Editing a minibinder against an ArsR-type helix-turn-helix domain

The binder covers a largely helical surface on an HTH arsR-type domain-containing protein from Candidatus Wildermuthbacteria. Nonpolar side chains fill the middle of this patch and charged ones line its edges. The 83-residue minibinder meets it with helices 1 and 3. All structures and binding effects described here are computed, and none has been measured.

Target: MLAQKELVRIQKSFRGDKDRLPLVFAALGDPTRLKIFRLLSEKKDLCVTDVAKVCGMSVAAASHQLRLLEFVELAHRERMGKMICYELRKDDPLVKKVMSIIQ

Starting binder: NRRDREQMVEFALEAFRLFLRRALREIAENGSPSEAALDRDAVYEPFRAFVMRKNPSISDDLIRYYGDAFAAALVAVIRLRLQ

Every edit is to the binder, and each candidate is built on and compared with the working design, the best one so far.

Candidate 1. R17K changes a helix 1 arginine resting on target I101. R81W replaces a helix 3 arginine that hydrogen-bonds to the backbone of target Q103, close to the like charge of target R38. The pair is predicted to weaken binding greatly. K17 keeps its contact, but W81 only grazes target I102. Losing the backbone bond may outweigh any relief from repulsion, despite new contacts elsewhere.

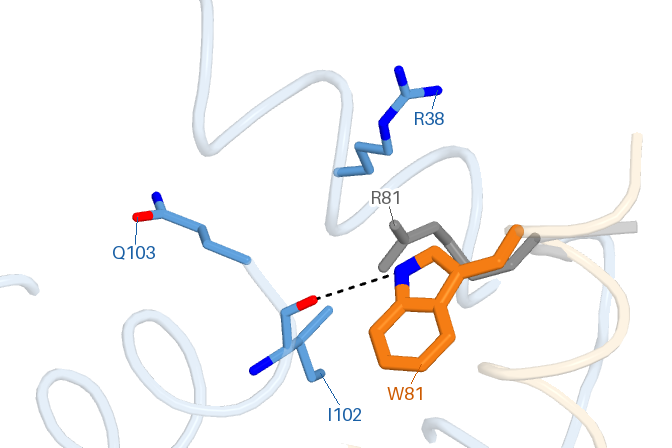
R81W near target R38, I102 and Q103, with the old side chain gray, the new one orange and target residues blue. Dashes in these pictures mark polar contacts in a single prediction; a bond that most other predictions lack is treated as absent in the text.

Candidate 2. A69L and A76W enlarge helix 3 alanines lying against target P22 and G29, respectively. Predicted binding falls sharply, and the binder has no reliable placement. An alanine facing a glycine lets helices approach closely, so tryptophan probably lacks room, though the leucine may also contribute.

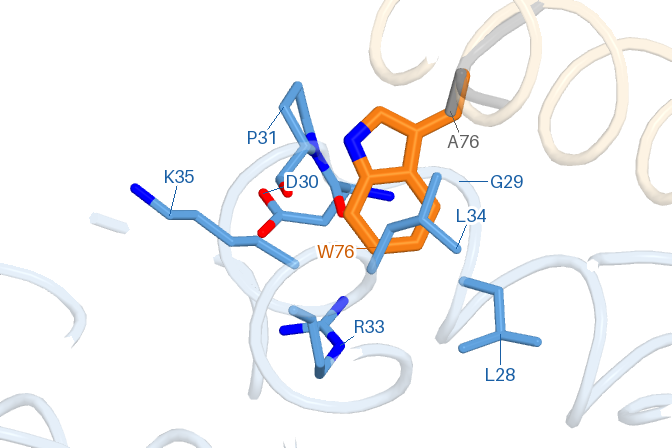
A76W overlaid on the earlier pose, near target L28, G29 and P31.

Candidate 3. I58L alters a loop residue with no lasting target contact, Y65S removes a helix 3 ring from target D19 and P22, and R81E reverses the charge beside target R38. Together they are predicted to weaken binding severely. E81 forms a salt bridge with R38 but gives up the backbone bond, while S65 touches target F14 instead of its former partners. The new charge pair seems insufficient to cover those losses.

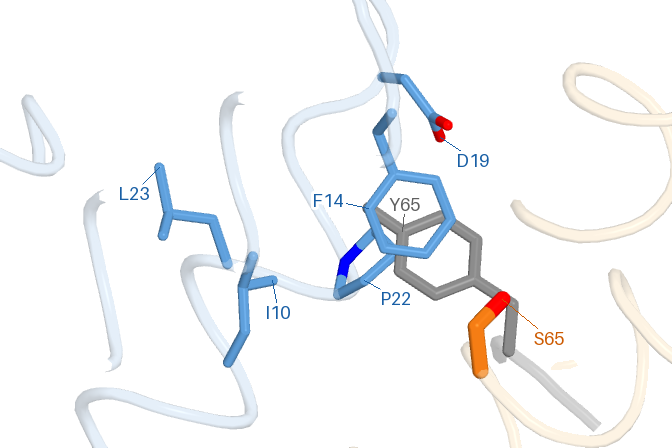
Y65S with target F14, D19 and P22.

Candidate 4. E10W replaces a helix 1 salt bridge to target K97, F16W enlarges a ring set against target F25, I101 and I102, and Y65L changes the tyrosine on target D19 and P22. Much weaker binding is predicted, with no trustworthy arrangement of the complex. Crowding around position 16 is one possible cause among several.

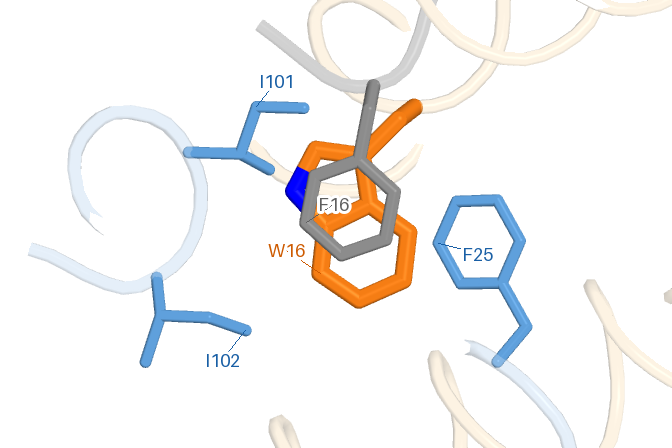
F16W with target F25, I101 and I102.

Candidate 5. E10Q neutralizes the partner of target K97, A69L enlarges the alanine on target P22, and V77T puts a hydroxyl into a helix 3 contact with target L34 and I102. This set is predicted to weaken binding substantially. L69 reaches target P22, F25 and A26, but Q10 disengages and T77 loses L34. The leucine may be wedging the surfaces apart, or threonine may suit its nonpolar neighbors poorly.

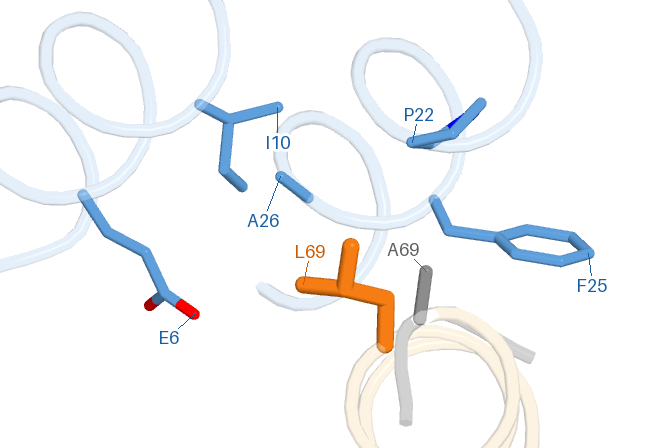
A69L with target P22, F25 and A26.

Candidate 6. Y65I and Y66G remove adjacent helix 3 rings, both on target D19 and P22, with Y66 also touching target L21 and hydrogen-bonding to D19. R81Q changes the partner of the target Q103 backbone. The predicted loss of binding is large, and the binder's position becomes uncertain. Both ends of its contact strip are disturbed, and glycine may also loosen the helix.

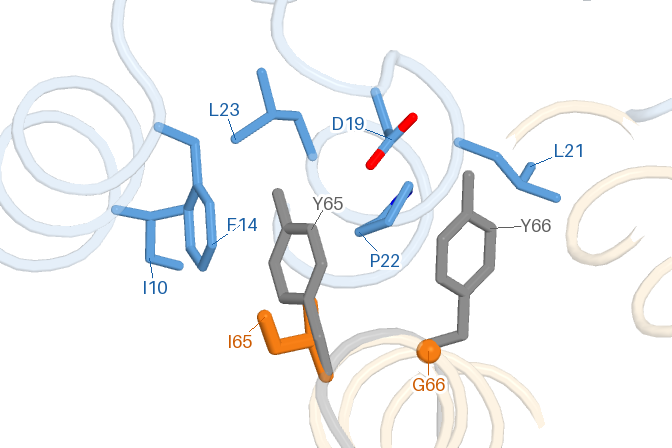
Y65I and Y66G overlaid on the earlier pose, near target D19, L21 and P22.

Candidate 7. A12L enlarges a helix 1 alanine that just brushes target L21 and F25, and V77L lengthens the valine on target L34 and I102. Binding is predicted to weaken greatly, and no dependable pose emerges. Both edits preserve nonpolar character, which suggests a problem of size or shape.

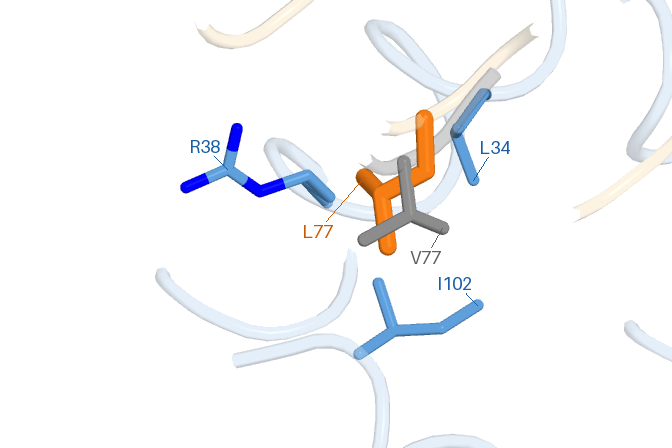
V77L with target L34, R38 and I102.

Candidate 8. In helix 1, L20V shortens a leucine grazing target I101, and R21K changes a residue with no persistent target contact. In helix 3, L80Q replaces a leucine against target L34 and R38. The combination is predicted to strengthen binding and becomes the working design. V20 settles onto I101, while Q80 keeps L34 and hydrogen-bonds to R38. An amide plausibly suits this boundary between nonpolar and charged surface, though its share of the gain is unknown.

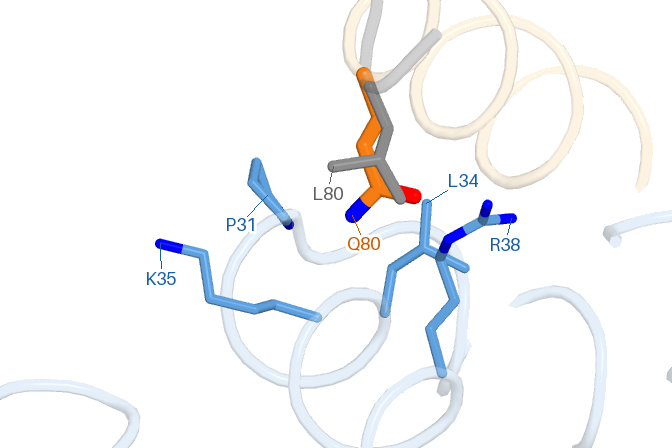
L80Q with target P31, L34, K35 and R38.

Candidate 9. V9A trims a helix 1 residue at the fringe of target L21, and Y65F removes the hydroxyl from the ring on target D19 and P22. Predicted binding is essentially unchanged, so the working design stays. A9 still skims L21, and F65 retains P22 while losing D19. The ring appears to matter more than its hydroxyl.

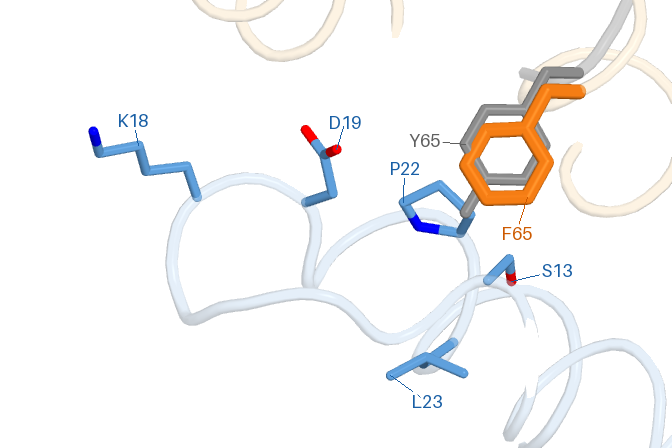
Y65F with target D19 and P22.

Candidate 10. A12L adds bulk near target L21 and F25, L13F puts a ring in place of the helix 1 leucine on target L21 and L94, and A69I enlarges the alanine on target P22. These edits are predicted to weaken binding drastically, leaving the docking unresolved. They may overfill the center of the interface.

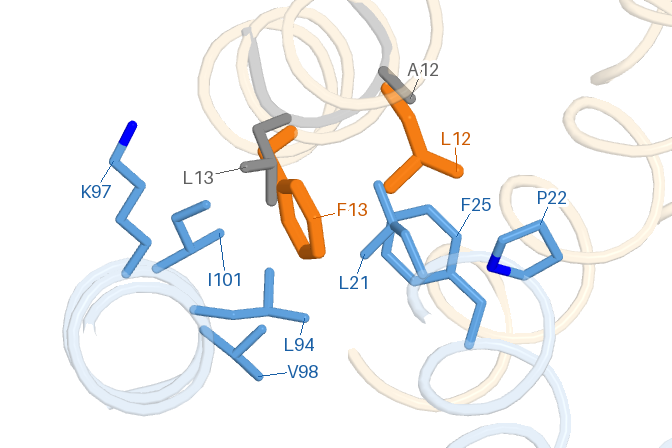
L13F and A12L overlaid on the earlier pose, near target L21, F25 and L94.

Candidate 11. R5W replaces a helix 1 arginine salt-bridged to target D19, and Y66F removes the hydroxyl bonded to that same aspartate. The prediction is far weaker binding. W5 lies against target F14, D19 and P22, and F66 keeps only P22. Although binder R2 picks up a salt bridge to D19, it apparently cannot replace the original polar partners.

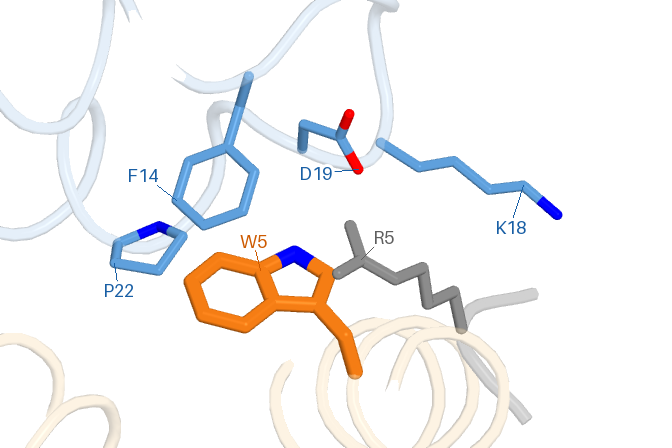
R5W with target F14, D19 and P22.

Candidate 12. E10H changes a glutamate that now has no stable target contact, V20N makes the residue on target I101 polar, and A72G trims a helix 3 alanine skimming target G29. Predicted binding holds about level, and the edits are not kept. N20 hydrogen-bonds to the I101 backbone, perhaps offsetting lost packing, while H10 and G72 stay peripheral.

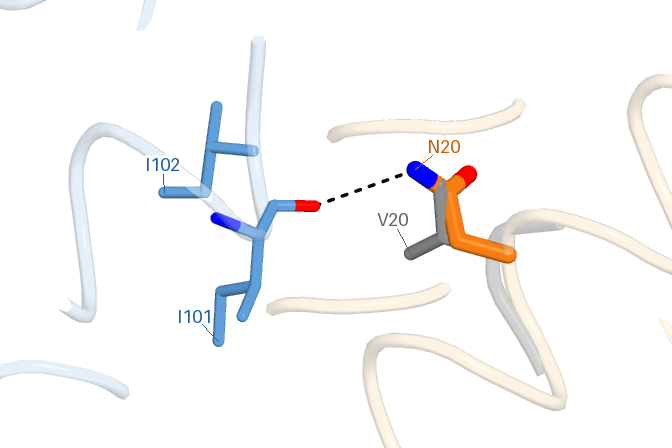
V20N with target I101 and I102.

Candidate 13. R17S shortens the arginine on target I101, and D68T changes a helix 3 aspartate with no regular target contact. The pair is predicted to strengthen binding, and this is the new working design. S17 still touches I101, T68 remains unengaged, and binder L13 regains an earlier contact with target K97. Removing a positive charge near that lysine might help, but the contacts do not settle the cause.

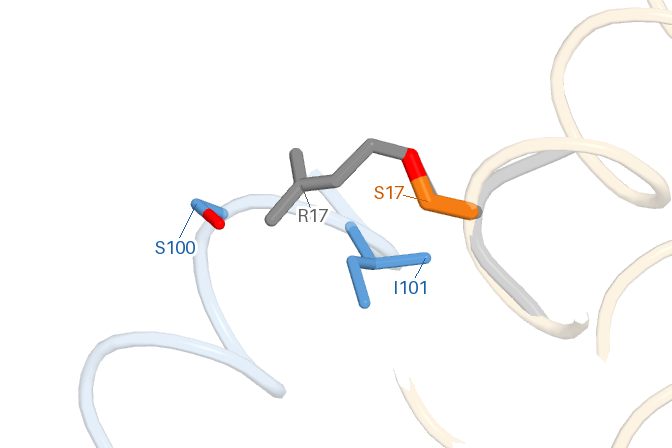
R17S with target S100 and I101.

Candidate 14. L13I reshapes the leucine on target L21, L94 and K97, S17I enlarges the serine on target I101, and F70A removes a helix 3 ring from target F25. Predicted binding drops steeply, with no convincing pose. A cavity beside F25 is a plausible cause, possibly compounded by the two isoleucines fitting poorly.

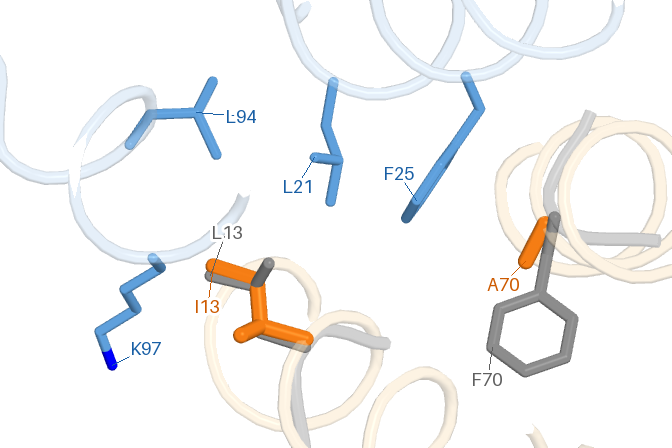
L13I and F70A with target L21, F25, L94 and K97.

Candidate 15. Y65H and Y66D replace the tyrosines that cover target P22 and now both hydrogen-bond to target D19. A73V enlarges a helix 3 alanine against target F25. They are predicted to weaken binding greatly, and the binder cannot be placed with confidence. D66 would set an acid beside an acid, and valine may crowd F25.

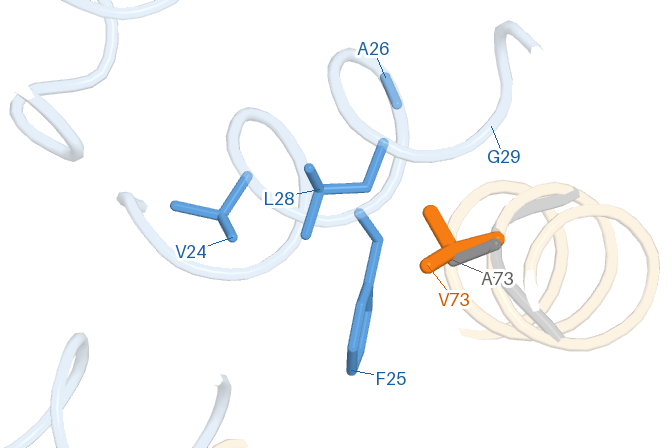
A73V overlaid on the earlier pose, near target F25, A26 and G29.

Candidate 16. F70E swaps the ring on target F25 for an acid, and R81Y replaces the arginine bonded to the target Q103 backbone. A major weakening of binding is predicted. E70 still meets F25, probably at the cost of burying a charge. Y81 leans on target R38 and bonds to the target I102 backbone, while binder Q80 trades its R38 bond for one to the target P31 backbone.

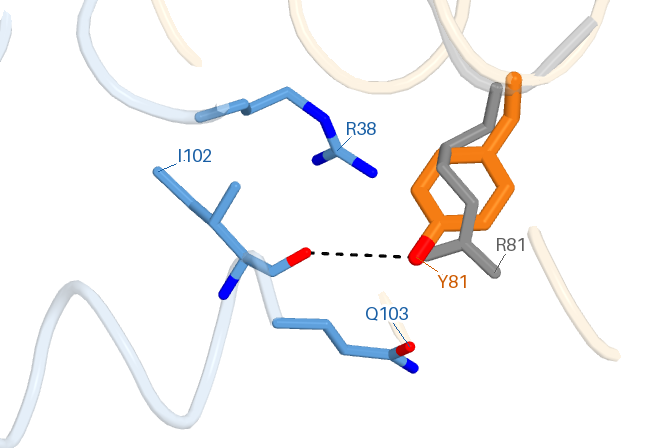
R81Y with target R38, I102 and Q103, the old binder overlaid on the new pose.

Candidate 17. R5Y replaces the arginine that pairs with target D19 and now bonds to the target D17 backbone. A12Q lengthens the alanine near target L21 and F25. Binding is predicted to be much weaker. Y5 lies on target K18 without either polar link, and Q12 presses against L21 and F25. Binder L13 loses target K97 and binder V20 loses target I101, suggesting that helix 1 shifts.

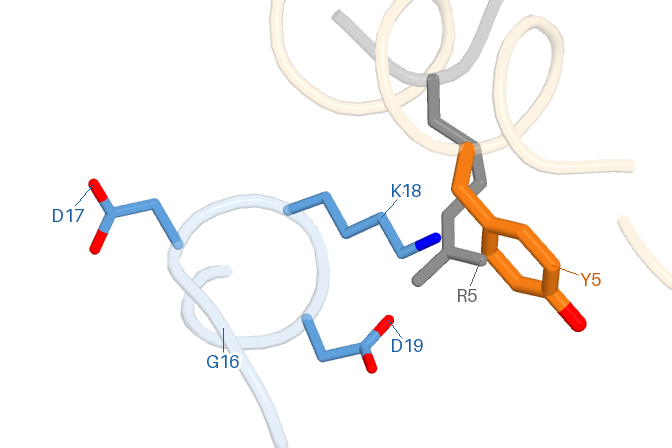
R5Y with target D17, K18 and D19.

Candidate 18. L13Y puts a large ring in place of the leucine on target L21, L94 and K97, and Y66L replaces the tyrosine on target D19, L21 and P22. The pair is predicted to weaken binding heavily, and the pose is unreliable. Tyrosine may be too bulky at 13, while leucine at 66 cannot hydrogen-bond to D19.

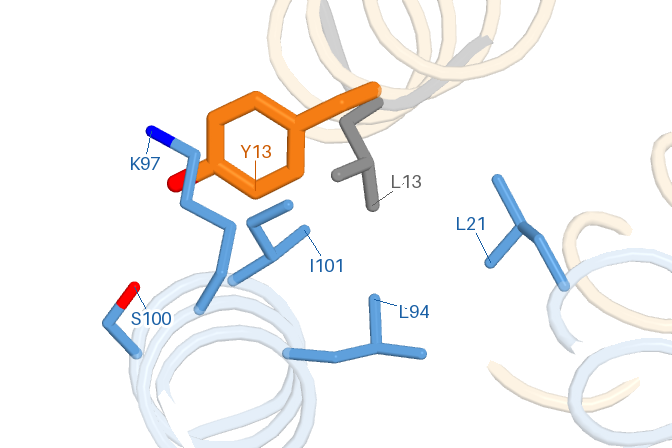
L13Y overlaid on the earlier pose, near target L21, L94 and K97.

The best design overall is candidate 13, carrying R17S, L20V, R21K, D68T and L80Q. Its interface is confidently modelled, and it is predicted to bind far more strongly than the starting binder.

Final binder: NRRDREQMVEFALEAFSLFVKRALREIAENGSPSEAALDRDAVYEPFRAFVMRKNPSISDDLIRYYGTAFAAALVAVIRQRLQ

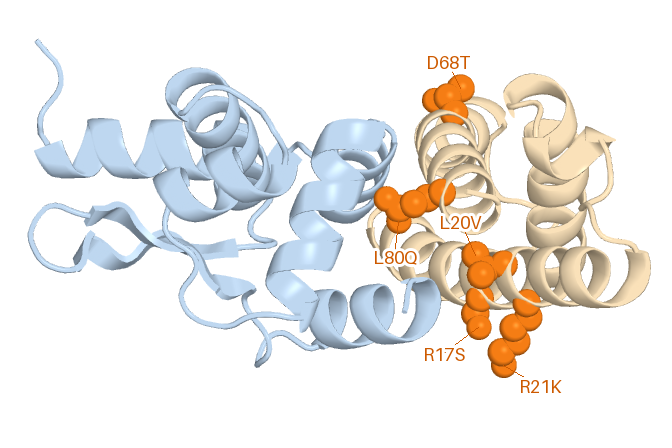
The final complex, with the target pale blue, the binder pale orange and side chains that differ from the start as orange spheres.

Because the edits come in groups, the preference at any one position is an inference. In the center, the predictions favor closely fitted nonpolar side chains: binder L13 on target L21, L94 and K97, binder F16 and F70 around target F25, and binder V77 on target L34 and I102. They favor alanine at binder positions 12, 69, 73 and 76, facing the target helix that runs from L21 to G29.

At the edges, they favor specific polar partners. Target D19 is served by binder R5 and Y66, with a tyrosine or phenylalanine ring at binder position 65 covering target P22. At the other end, binder Q80 bonds to target R38 and binder R81 to the target Q103 backbone, while the modest side chains of binder S17 and V20 suit target I101. The predictions argue against enlarging the alanines, reshaping the core side chains, placing an acid against target F25, stripping target D19 of its partners, or replacing binder R81 simply because a like charge sits nearby.